User: The target is ribosome-binding factor A, from an unclassified Candidatus Omnitrophota bacterium; the sequence may be one domain of it.
Target sequence: MDRIEKVNEQMKREISHILQADLKDPRVQLSTITQVVVSRDLRHAKVSFSVLGDAKKVREAQESLNKARGYIRKLIGERINLRYTPEIDFVYDKSIEYSARIEQALEEIKNEHKEDPSNH
Starting sequence of the binder, a 72-residue minibinder: SSPALQLAYKRMDKLKEFFEENKVSEEQAEVMLANFYINDRESLSPKDRKEFLQRMKKLYKEVMEIVKALNQ

Here is the predicted structure of the unmutated complex.
């Protein structure tokens, strides 16, 4: 795996965990990190996010993520062994594919029965 | 048990502690659990994903009980 790709995956996982477990802001906790792309010099990271809901929820999530950028970057620097911790830029991802993944994931973890017994 | 699966279980415990300490809506809890499931399963082998799913089903039930109790 390419070094940049490994850093992308590490950051995606850690940022996702921070949003869910280390921040006390409901608007942030509804957000899903869909992609992380770190620049070649490792100084900047584009962090794509999505949220289920209307444009108001998107704006609230964007604002809260922006306010938490410094704190999130600090935690990343403590948890991932990088020489330089990238600056974080949160960008809304309105991909319909990811919304469907959330719905499917929820169906899987709620459902104790076979997923599609009638799909012959 | 694989190191990736053990790390996921450790994160499950921390996530459950969050729900025990913080009041959230049922909708919010479901989205957080779904996000957690999506993000952590990607690094797991197919065998580990199967075990992870069974643990996620248990976690879902436990969290939803906590959330409902705190919202009453």
């Amino acid at each position: 795996m390419d070094r940049i790709e490994k850093v992308n995956e590490q950051m995606k996982r850690e940022i996702s965990h921070i949003l869910q477990a280390d921040l006390k802001d409901p608007r942030v906790q509804l957000s899903t990190i869909t992609q992380v792309v770190v620049s070649r010099d490792l100084r900047h990271a584009k962090v794509s996010f999505s949220v289920l809901g209307d444009a108001k929820k998107v704006r609230e999530a964007q604002e809260s993520l922006n306010k938490a950028r410094g704190y999130i970057r600090k935690l990343i620097g403590e948890r991932i062994n990088l020489r330089y911790t990238p600056e974080i830029d949160f960008v809304y991802d309105k991909s319909i594919e990811y919304s469907a993944r959330i719905e499917q994931a929820l169906e899987e973890i709620k459902n104790e029965h076979k997923e599609d017994p009638s799909n012959h | 048990s694989s190191p990736a699966l053990q790390l996921a279980y450790k994160r499950m415990d921390k996530l459950k502690e969050f729900f025990e300490e913080n009041k959230v809506s049922e909708e919010q809890a479901e989205v957080m659990l779904a996000n957690f499931y999506i993000n952590d399963r990607e690094s797991l082998s197919p065998k580990d994903r199967k075990e992870f799913l069974q643990r996620m089903k248990k976690l879902y039930k436990e969290v939803m009980e906590i959330v409902k109790a705190l919202n009453q």
All structures and binding changes discussed here are computed predictions, and none has been confirmed by measurement. The first mutant changes lysine 61 to phenylalanine. Lys61, on the binder's helix 3, lies against the target's Glu112 and forms a salt bridge with it. What consequence does the mutation have for binding?

Expert: None is predicted; binding is essentially unchanged, so the parent sequence stays as it was. Phe61 has no steady contact with the target, and the salt bridge is gone. Perhaps that charge pair, if exposed to water, contributes little.

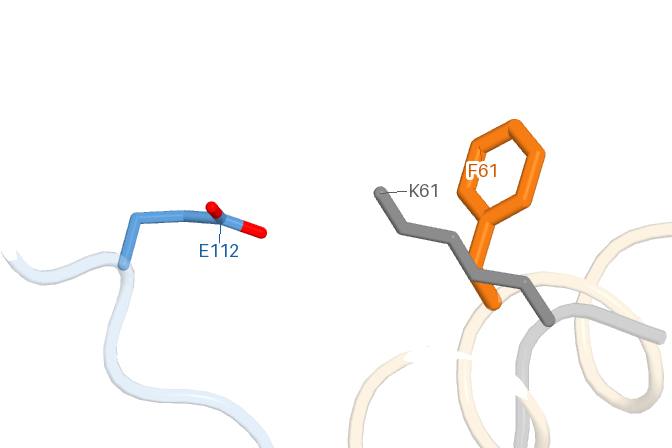
Lysine 61 to phenylalanine near the target's Glu112, with the old side chain gray, the new one orange and target residues blue. Throughout, dashed lines are the polar contacts of just the one model drawn; the text follows the consensus of the predictions, so the two can differ.

User: The next mutant combines lysine 14 to aspartate, valine 31 to phenylalanine, leucine 59 to phenylalanine and leucine 70 to lysine. Lys14, on helix 1, only brushes the target's Ala21, and Val31, on helix 2, only brushes its Leu52. Leu59 and Leu70, on helix 3, don't steadily touch the target. Does this set help or hurt?

Expert: It helps, by a plain margin in the predictions, and all four mutations enter the parent sequence. Asp14 now hydrogen-bonds to the target's His17. Phe31 spreads over the target's Thr32, Ser50, Val51, Leu52 and Ile102, while the binder's Phe18 also reaches Leu30. A large aromatic ring covering more nonpolar surface is a likely contributor, but the four changes came together, so the gain can't be assigned to one. Phe59 and Lys70 still make no steady contact.

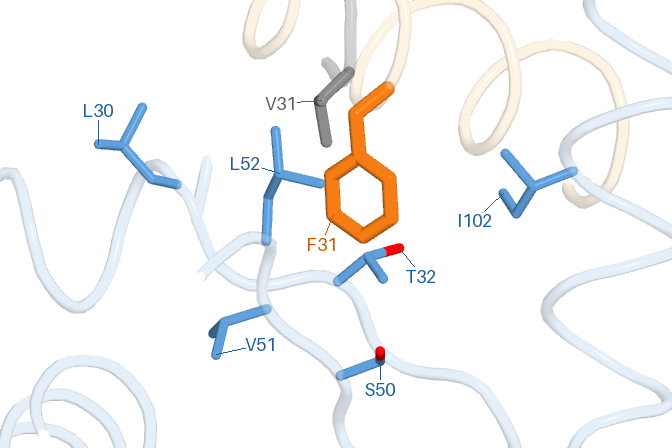
Valine 31 to phenylalanine, with the target's Leu30, Thr32, Ser50, Val51, Leu52 and Ile102.

User: From that parent, take leucine 15 to threonine, phenylalanine 18 to asparagine, methionine 32 to serine and lysine 57 to tyrosine. On helix 1, Leu15 grazes the target's Gln20 and Phe18 rests on Gln29 and Leu30. Met32, on helix 2, also covers Leu30. Lys57, on helix 3, lies on the target's Ile109 and Asn111 and hydrogen-bonds to the Asn111 backbone. Which direction does binding move?

Expert: Downward, according to the predictions, so the parent sequence is kept. The binder shifts on the target. Asn18 hydrogen-bonds to the backbone of the target's Gln20, Ser32 loses steady contact, and Tyr57 moves to His113. Thr15 still only grazes Gln20, and the binder's Arg41 loses its salt bridge with Glu108. Replacing nonpolar side chains with polar ones over Leu30 may be part of the cost, though the mutations aren't separated.

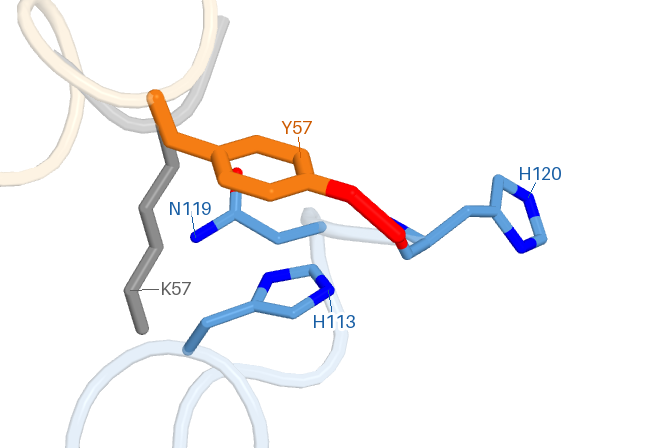
Lysine 57 to tyrosine, with the old binder laid onto the new pose and the target's His113, Asn119 and His120 drawn.

User: Now alanine 34 to isoleucine, glutamate 42 to tryptophan, methionine 56 to tryptophan and lysine 61 to glutamine. On helix 2, Ala34 sits against the target's Ile102 and Leu106, and Glu42 forms salt bridges with Lys12 and Arg101. On helix 3, Met56 covers Ile109 and Lys61 pairs with Glu112. Does this variant bind more tightly than the parent?

Expert: No; binding is predicted to be weaker, and the parent sequence stands. Ile34 keeps Leu106 but loses Ile102. Trp42 and Gln61 have no steady target contact, while Trp56 still covers Ile109. The binder's Lys57 gains a salt bridge with the target's Glu112, but its Glu30 loses one with Lys110. Tryptophan's lack of charge at position 42 probably matters beside two basic target residues, though the combined test can't isolate it.

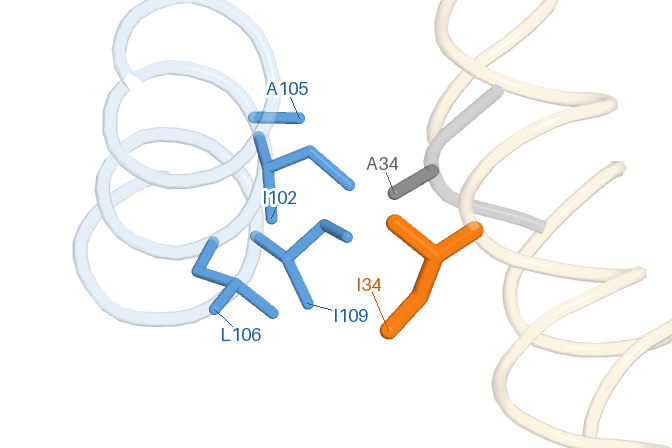
Alanine 34 to isoleucine, with the target's Ile102, Ala105, Leu106 and Ile109.

User: Would lysine 57 to arginine, on its own, hurt binding? Lys57 lies along the target's Ile109 and Asn111, with a hydrogen bond to the Asn111 backbone.

Expert: No, there is likely no real effect, so the parent sequence doesn't change. Arg57 still covers Ile109 and Asn111, and it hydrogen-bonds to the Asn111 side chain and the Glu108 backbone, both on the target. The swap keeps a long, positively charged side chain, which plausibly explains the flat prediction.

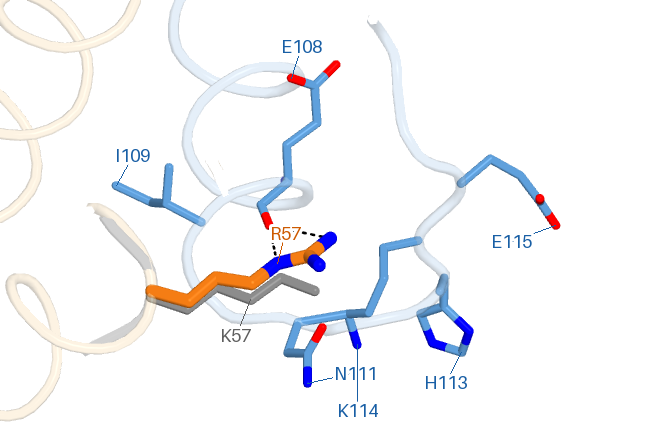
Lysine 57 to arginine, with the target's Glu108, Ile109, Asn111, His113, Lys114 and Glu115.

User: What would you expect from serine 43 to alanine? Ser43 is in the loop after helix 2 and makes only slight contact with the target's Arg13.

Expert: Expect roughly unchanged binding; the parent sequence is retained. Ala43 sits more firmly against the target's Arg13. Elsewhere, the binder's Arg11 gains a hydrogen bond to His17, while its Glu42 loses the salt bridge with Lys12. These small gains and losses may offset each other.

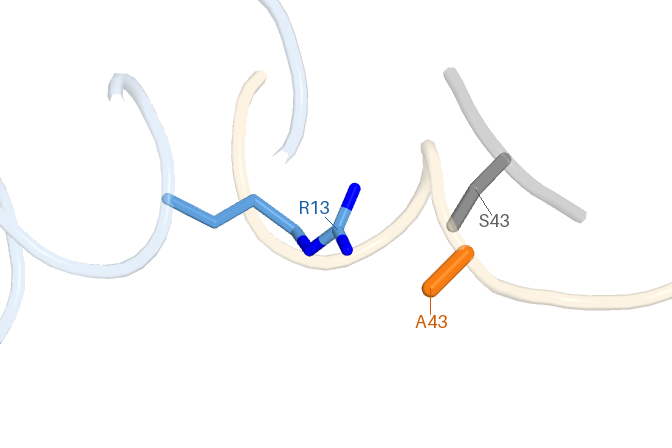
Serine 43 to alanine beside the target's Arg13.

User: Next is asparagine 35 to glycine, in helix 2. Asn35 hydrogen-bonds to the target's Thr32 and Tyr98 and also touches Ile102. What consequence does removing that side chain have?

Expert: Binding becomes much stronger in the predictions, and Gly35 joins the parent sequence. This is a single mutation, so the predicted gain belongs to it. Gly35 only skims Thr32, Tyr98 and Ile102, but the binder's nearby Asn39 now lies on the target's Lys12 and hydrogen-bonds to the Ile33 backbone. The lost contacts alone would suggest the opposite result; one inference is that this spot is tight and favors a minimal side chain.

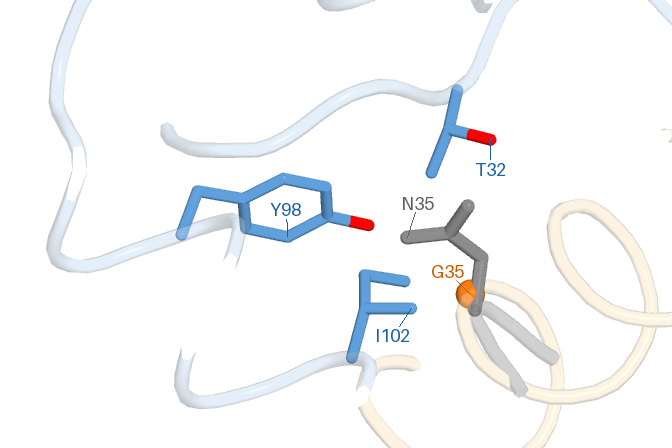
Asparagine 35 to glycine, with the target's Thr32, Tyr98 and Ile102.

User: With Gly35 in place, does arginine 49 to asparagine help or hurt? Arg49 is on helix 3 and lightly touches the target's His120.

Expert: Neither, by prediction: binding stays about level and the parent sequence is unchanged. Asn49 has no steady contact with the target. Since Arg49 offered only a slight contact, there was probably little to lose.

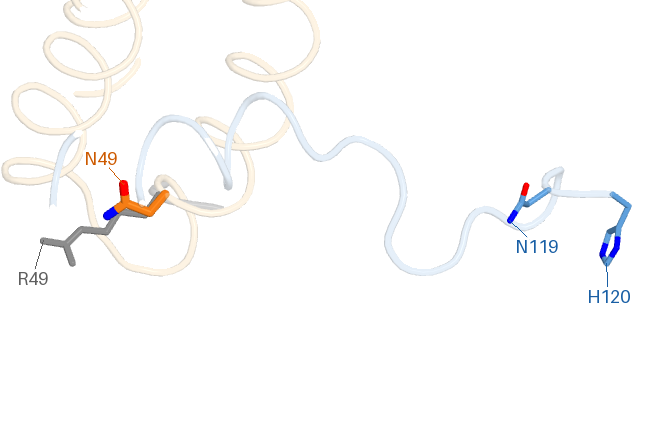
Arginine 49 to asparagine, with the target's Asn119 and His120.

User: Which direction does binding move with isoleucine 38 to tryptophan? Ile38, on helix 2, fits against the target's Arg101, Ile102 and Ala105.

Expert: Sharply downward in the predictions, so Ile38 remains in the parent sequence. Trp38 keeps Arg101 but loses Ile102 and Ala105. The binder's Phe31 also loses Ile102, and its Arg41 and Glu42 lose salt bridges with the target's Glu108 and Arg101. Tryptophan is probably too large for the space isoleucine fills.

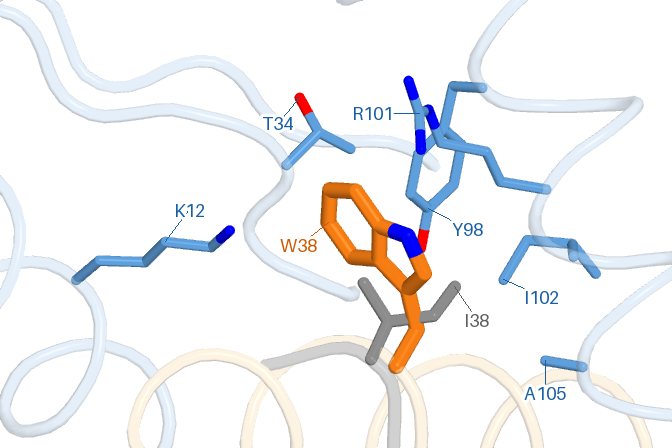
Isoleucine 38 to tryptophan, with the target's Lys12, Thr34, Tyr98, Arg101, Ile102 and Ala105.

User: Phe18, on helix 1, covers the target's Gln29 and Leu30. Does the phenylalanine 18 to histidine variant bind more tightly than the parent?

Expert: No; binding is predicted to be far weaker, and the parent sequence keeps Phe18. His18 still meets Gln29 but loses Leu30, and the binder's Gln28 loses contact with Leu52. Histidine is aromatic too, but more polar, which likely suits the nonpolar Leu30 less well.

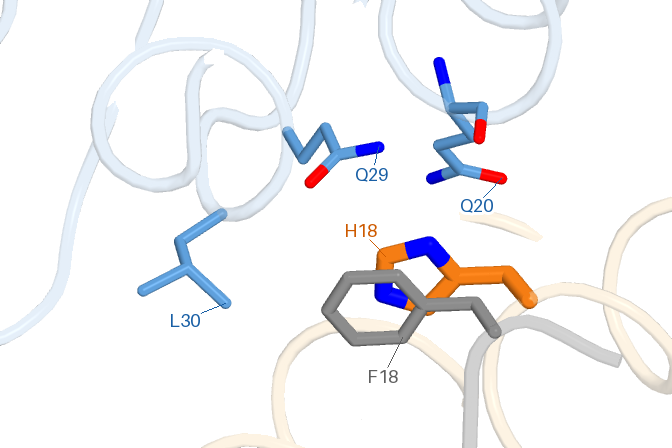
Phenylalanine 18 to histidine, with the target's Gln20, Gln29 and Leu30.

User: Consider leucine 15 to tyrosine, glycine 35 to isoleucine, asparagine 39 to isoleucine and tyrosine 60 to isoleucine together. Leu15 lies on the target's Gln20, and Gly35 skims Thr32, Tyr98 and Ile102. Asn39, on helix 2, hydrogen-bonds to Lys12, Ser16 and the Ile33 backbone. Tyr60, on helix 3, covers Ile109 and Lys110. Would this hurt?

Expert: Yes, it's predicted to hurt badly, and the parent sequence is kept. Ile35 gains fuller contact with the target's Thr32, Ile96 and Ile102, yet the design does worse. Ile39 touches Lys12 and Thr34 without hydrogen bonds, which its nonpolar side chain can't make. Tyr15 has only light contacts, and Ile60 keeps those of Tyr60. The loss can't be pinned on one mutation.

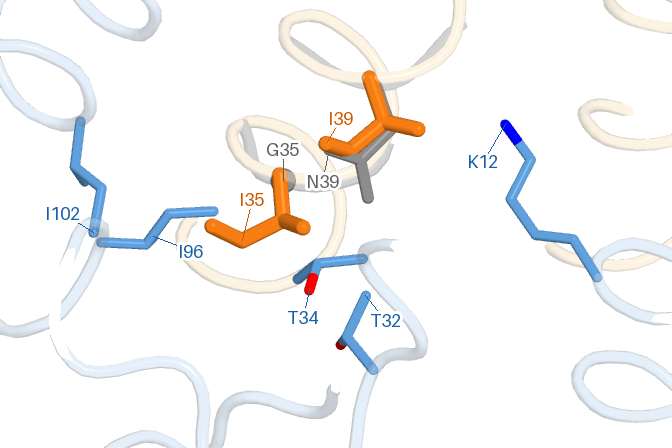
Asparagine 39 to isoleucine and glycine 35 to isoleucine, with the old binder laid onto the new pose and the target's Lys12, Thr32, Thr34, Ile96 and Ile102 drawn.

User: What would you expect from phenylalanine 18 to methionine, glycine 35 to asparagine, serine 43 to glycine and lysine 57 to arginine? Phe18 covers the target's Gln29 and Leu30, Gly35 skims Thr32, Tyr98 and Ile102, and Ser43 rests on Arg13. Lys57 lies on Ile109 and Asn111, with hydrogen bonds to the Asn111 and Lys114 backbones.

Expert: Expect weaker binding, by a plain margin; the parent sequence stays put. Met18 loses the target's Leu30, and Gly43 only grazes Arg13. Arg57 keeps Ile109 and Asn111. Asn35 regains contact with Thr32 and a hydrogen bond to Tyr98, but losing the glycine is a likely part of the cost, given the earlier single mutation there.

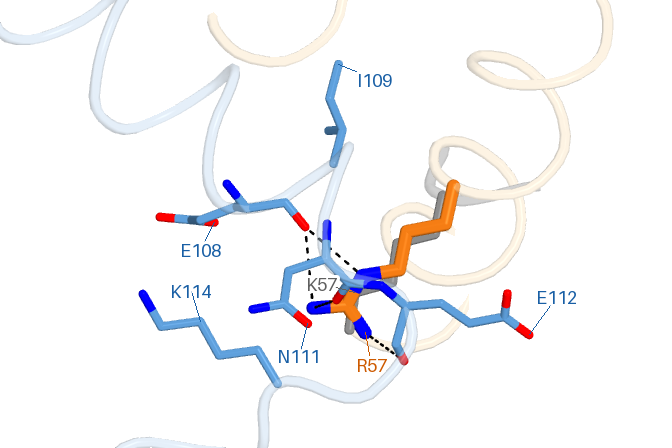
Lysine 57 to arginine, with the target's Glu108, Ile109, Asn111, Glu112 and Lys114.

User: What consequence does methionine 32 to serine have by itself? Met32 covers the target's Leu30.

Expert: None to speak of; binding is predicted to hold about steady, and the parent sequence doesn't change. Ser32 touches Leu30 only lightly, the binder's Gln28 loses a hydrogen bond to the Leu30 backbone, and its Phe31 loses Thr32. The contacts alone don't explain why these losses cost so little.

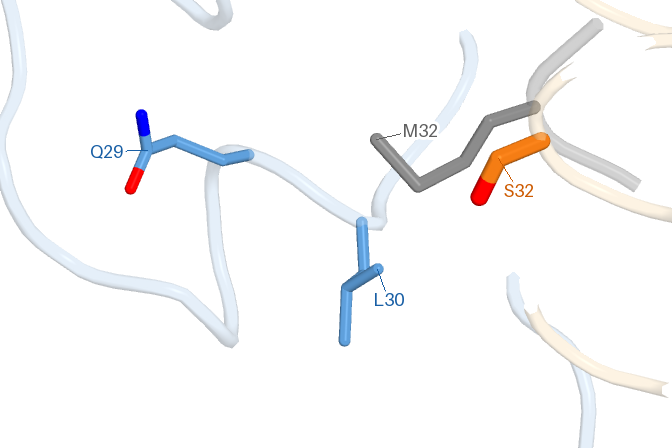
Methionine 32 to serine, with the target's Gln29 and Leu30.

User: Does aspartate 14 to threonine, phenylalanine 18 to threonine, phenylalanine 31 to leucine and lysine 61 to methionine help or hurt? Asp14 hydrogen-bonds to the target's His17 and touches Ala21. Phe18 covers Gln29 and Leu30, Phe31 reaches from Thr32 across Ser50, Val51 and Leu52 to Tyr98 and Ile102, and Lys61 pairs with Glu112.

Expert: It hurts, heavily, in the predictions, so none of the four is adopted. Leu31 retains only the target's Leu52, and Thr18 swaps its old contacts for a hydrogen bond to Gln20. Thr14 still touches His17, Gln20 and Ala21, while Met61 has no steady contact. Smaller side chains at 18 and 31 probably cover too little nonpolar surface, though their shares can't be separated.

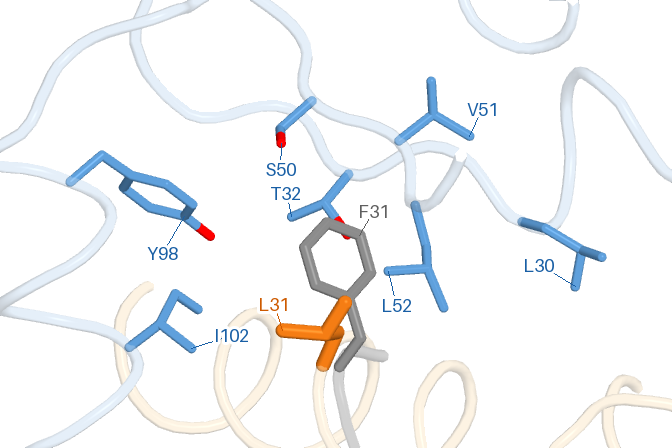
Phenylalanine 31 to leucine, with the target's Leu30, Thr32, Ser50, Val51, Leu52, Tyr98 and Ile102.

User: Which direction does binding move with leucine 15 to phenylalanine, isoleucine 38 to phenylalanine, proline 46 to phenylalanine and glutamine 54 to lysine? Leu15 lies on the target's Gln20, and Ile38 on Arg101, Ile102 and Ala105. On helix 3, Pro46 grazes His120 and Gln54 has no steady contact.

Expert: Far downward, the predictions say, and the parent sequence remains. Phe38 touches the target's Tyr98 and Arg101 but loses Ile102 and Ala105. Phe15 keeps Gln20, while Phe46 and Lys54 have no steady contact. The binder's Glu42 also loses its salt bridge with Arg101. A bulky ring at 38 is a plausible cause, in line with the tryptophan result, but the set leaves this open.

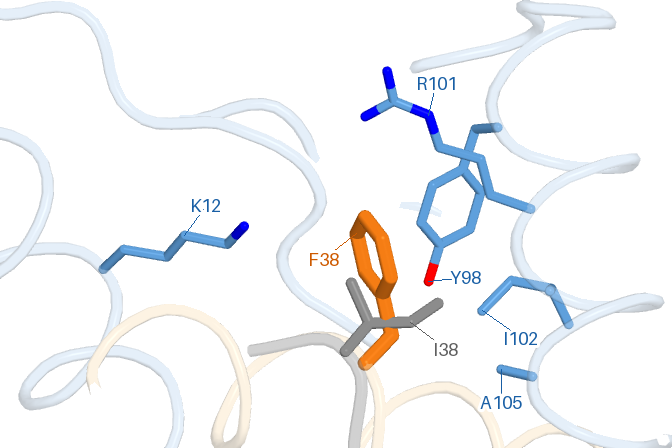
Isoleucine 38 to phenylalanine, with the target's Lys12, Tyr98, Arg101, Ile102 and Ala105.

User: Take aspartate 14 to lysine, phenylalanine 31 to isoleucine, glycine 35 to asparagine and leucine 53 to glutamate. Asp14 hydrogen-bonds to the target's His17, Phe31 covers the patch from Thr32 to Ile102, and Gly35 skims its edge. Leu53, on helix 3, lies on Glu108 and Ile109. Is this tighter than the parent?

Expert: No; binding is predicted to be far weaker, and the parent sequence is retained. The model doesn't settle on a reliable placement, so the new contacts can't be read. Glu53 would bring negative charge towards the target's Glu108, one possible problem among several.

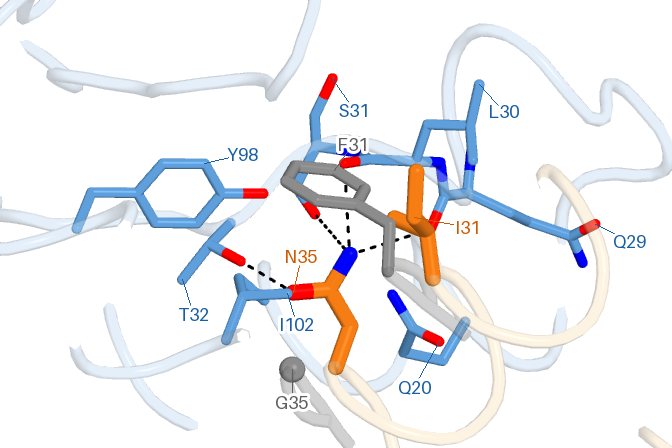
Phenylalanine 31 to isoleucine and glycine 35 to asparagine, with the target's Gln20, Gln29, Leu30, Ser31, Thr32, Tyr98 and Ile102.

User: Would phenylalanine 18 to tyrosine hurt? It keeps the ring that covers the target's Gln29 and Leu30, and adds a hydroxyl.

Expert: Yes, it's predicted to hurt, by a plain margin, so Phe18 stays in the parent sequence. Tyr18 keeps Gln29 but loses Leu30. The added polar group probably fits poorly beside that nonpolar residue.

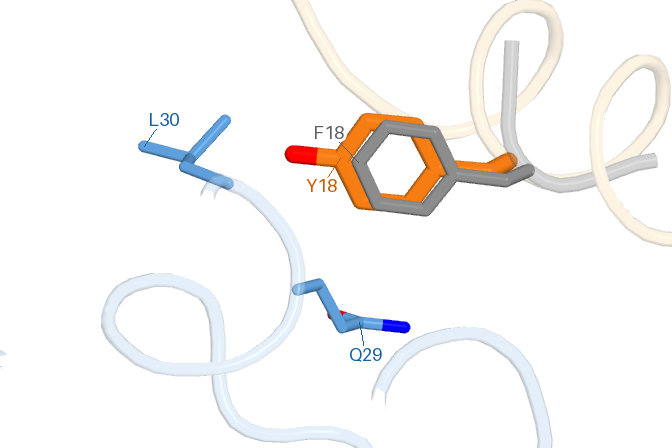
Phenylalanine 18 to tyrosine, with the target's Gln29 and Leu30.

User: What would you expect from arginine 11 to tyrosine, alanine 34 to tyrosine, tyrosine 37 to isoleucine and lysine 57 to valine? Arg11, on helix 1, lies on the target's His17 near the like-charged Arg13. Ala34 meets Ile102 and Leu106. Tyr37, on helix 2, covers Ala105 and Ile109 and hydrogen-bonds to Glu108. Lys57 lies on Ile109 and Asn111.

Expert: Expect much weaker binding; the parent sequence is unchanged. Again the predicted placement is too uncertain to read new contacts from. Ile37 can't supply a side-chain hydrogen bond to the target's Glu108, and Tyr34 is far larger than alanine; either could contribute, but neither is isolated.

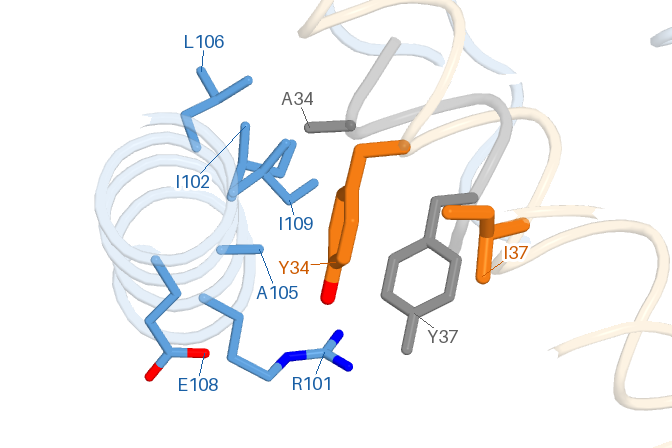
Alanine 34 to tyrosine and tyrosine 37 to isoleucine, with the target's Arg101, Ile102, Ala105, Leu106, Glu108 and Ile109.

User: And arginine 11 to glycine, phenylalanine 31 to histidine, alanine 34 to methionine and asparagine 39 to histidine? Arg11 lies on the target's His17, Phe31 covers the patch from Thr32 to Ile102, Ala34 meets Ile102 and Leu106, and Asn39 hydrogen-bonds to Lys12, Ser16 and the Ile33 backbone. What is the consequence?

Expert: Binding becomes plainly weaker in the predictions, and the parent sequence is kept. His31 retains only the target's Val51 and Leu52, and Gly11 merely grazes Arg13. Met34 adds Ala105 and Ile109, while His39 touches Thr34 and Tyr98. The smaller, more polar ring at 31 may cover the nonpolar patch less well, but the mutations aren't separated.

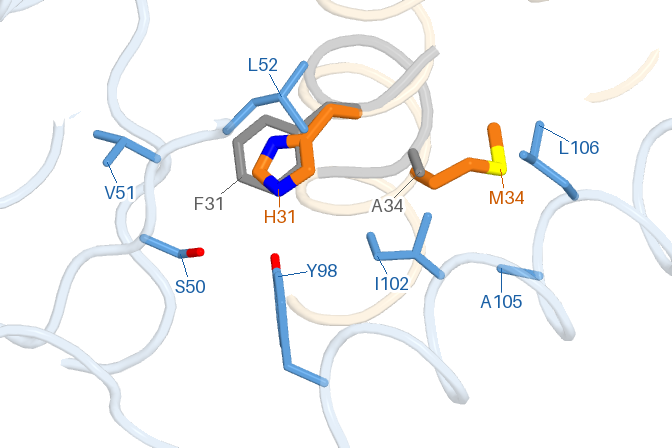
Phenylalanine 31 to histidine and alanine 34 to methionine, with the target's Ser50, Val51, Leu52, Tyr98, Ile102, Ala105 and Leu106.

User: Which sequence is the overall best?

Expert: The parent sequence formed when Gly35 was added, which also carries Asp14, Phe31, Phe59 and Lys70. It is predicted to bind far more strongly than the starting sequence.
Best sequence: SSPALQLAYKRMDDLKEFFEENKVSEEQAEFMLAGFYINDRESLSPKDRKEFLQRMKKFYKEVMEIVKAKNQ

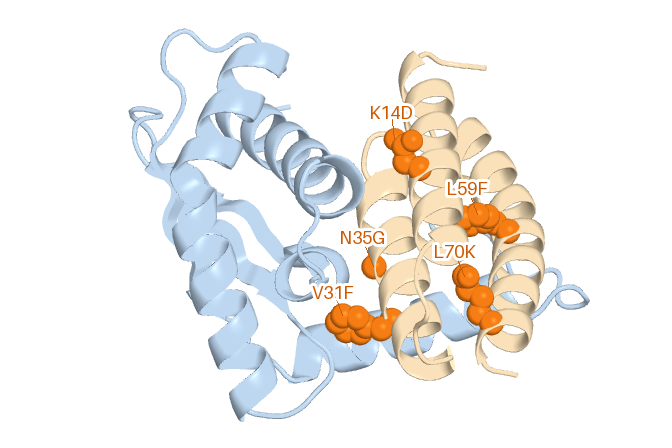
The whole final complex, with the target pale blue, the binder pale orange and the side chains that differ from the start shown as orange spheres.

User: What does this target want from a binder?

Expert: The predictions favor a nonpolar core on helices 1 and 2. Position 18 wants phenylalanine over the target's Gln29 and Leu30; histidine and tyrosine each weaken predicted binding on their own. Position 38 wants isoleucine against Ile102 and Ala105, and tryptophan alone is very costly there. Position 35 wants glycine: it brings a large predicted gain by itself, and sets that refill the spot with asparagine or isoleucine all do worse.

Other preferences are less certain because the mutations came in groups. Phe31 arrived with an improvement, and leucine, isoleucine and histidine there all appear in weaker sets. Small Ala34, hydrogen-bonding Asn39 and Tyr37, and acidic Glu42 facing the target's Lys12 and Arg101 also look worth keeping.

Helix 3 and the loop seem more forgiving at some positions: Phe61, Arg57, Asn49 and Ala43 are each roughly neutral alone, as is Ser32 on helix 2. That tolerance covers only the swaps tested singly. Above all, the predictions favor avoiding polar groups at 18, bulky rings at 38 and any side chain that refills 35, even when it adds contacts.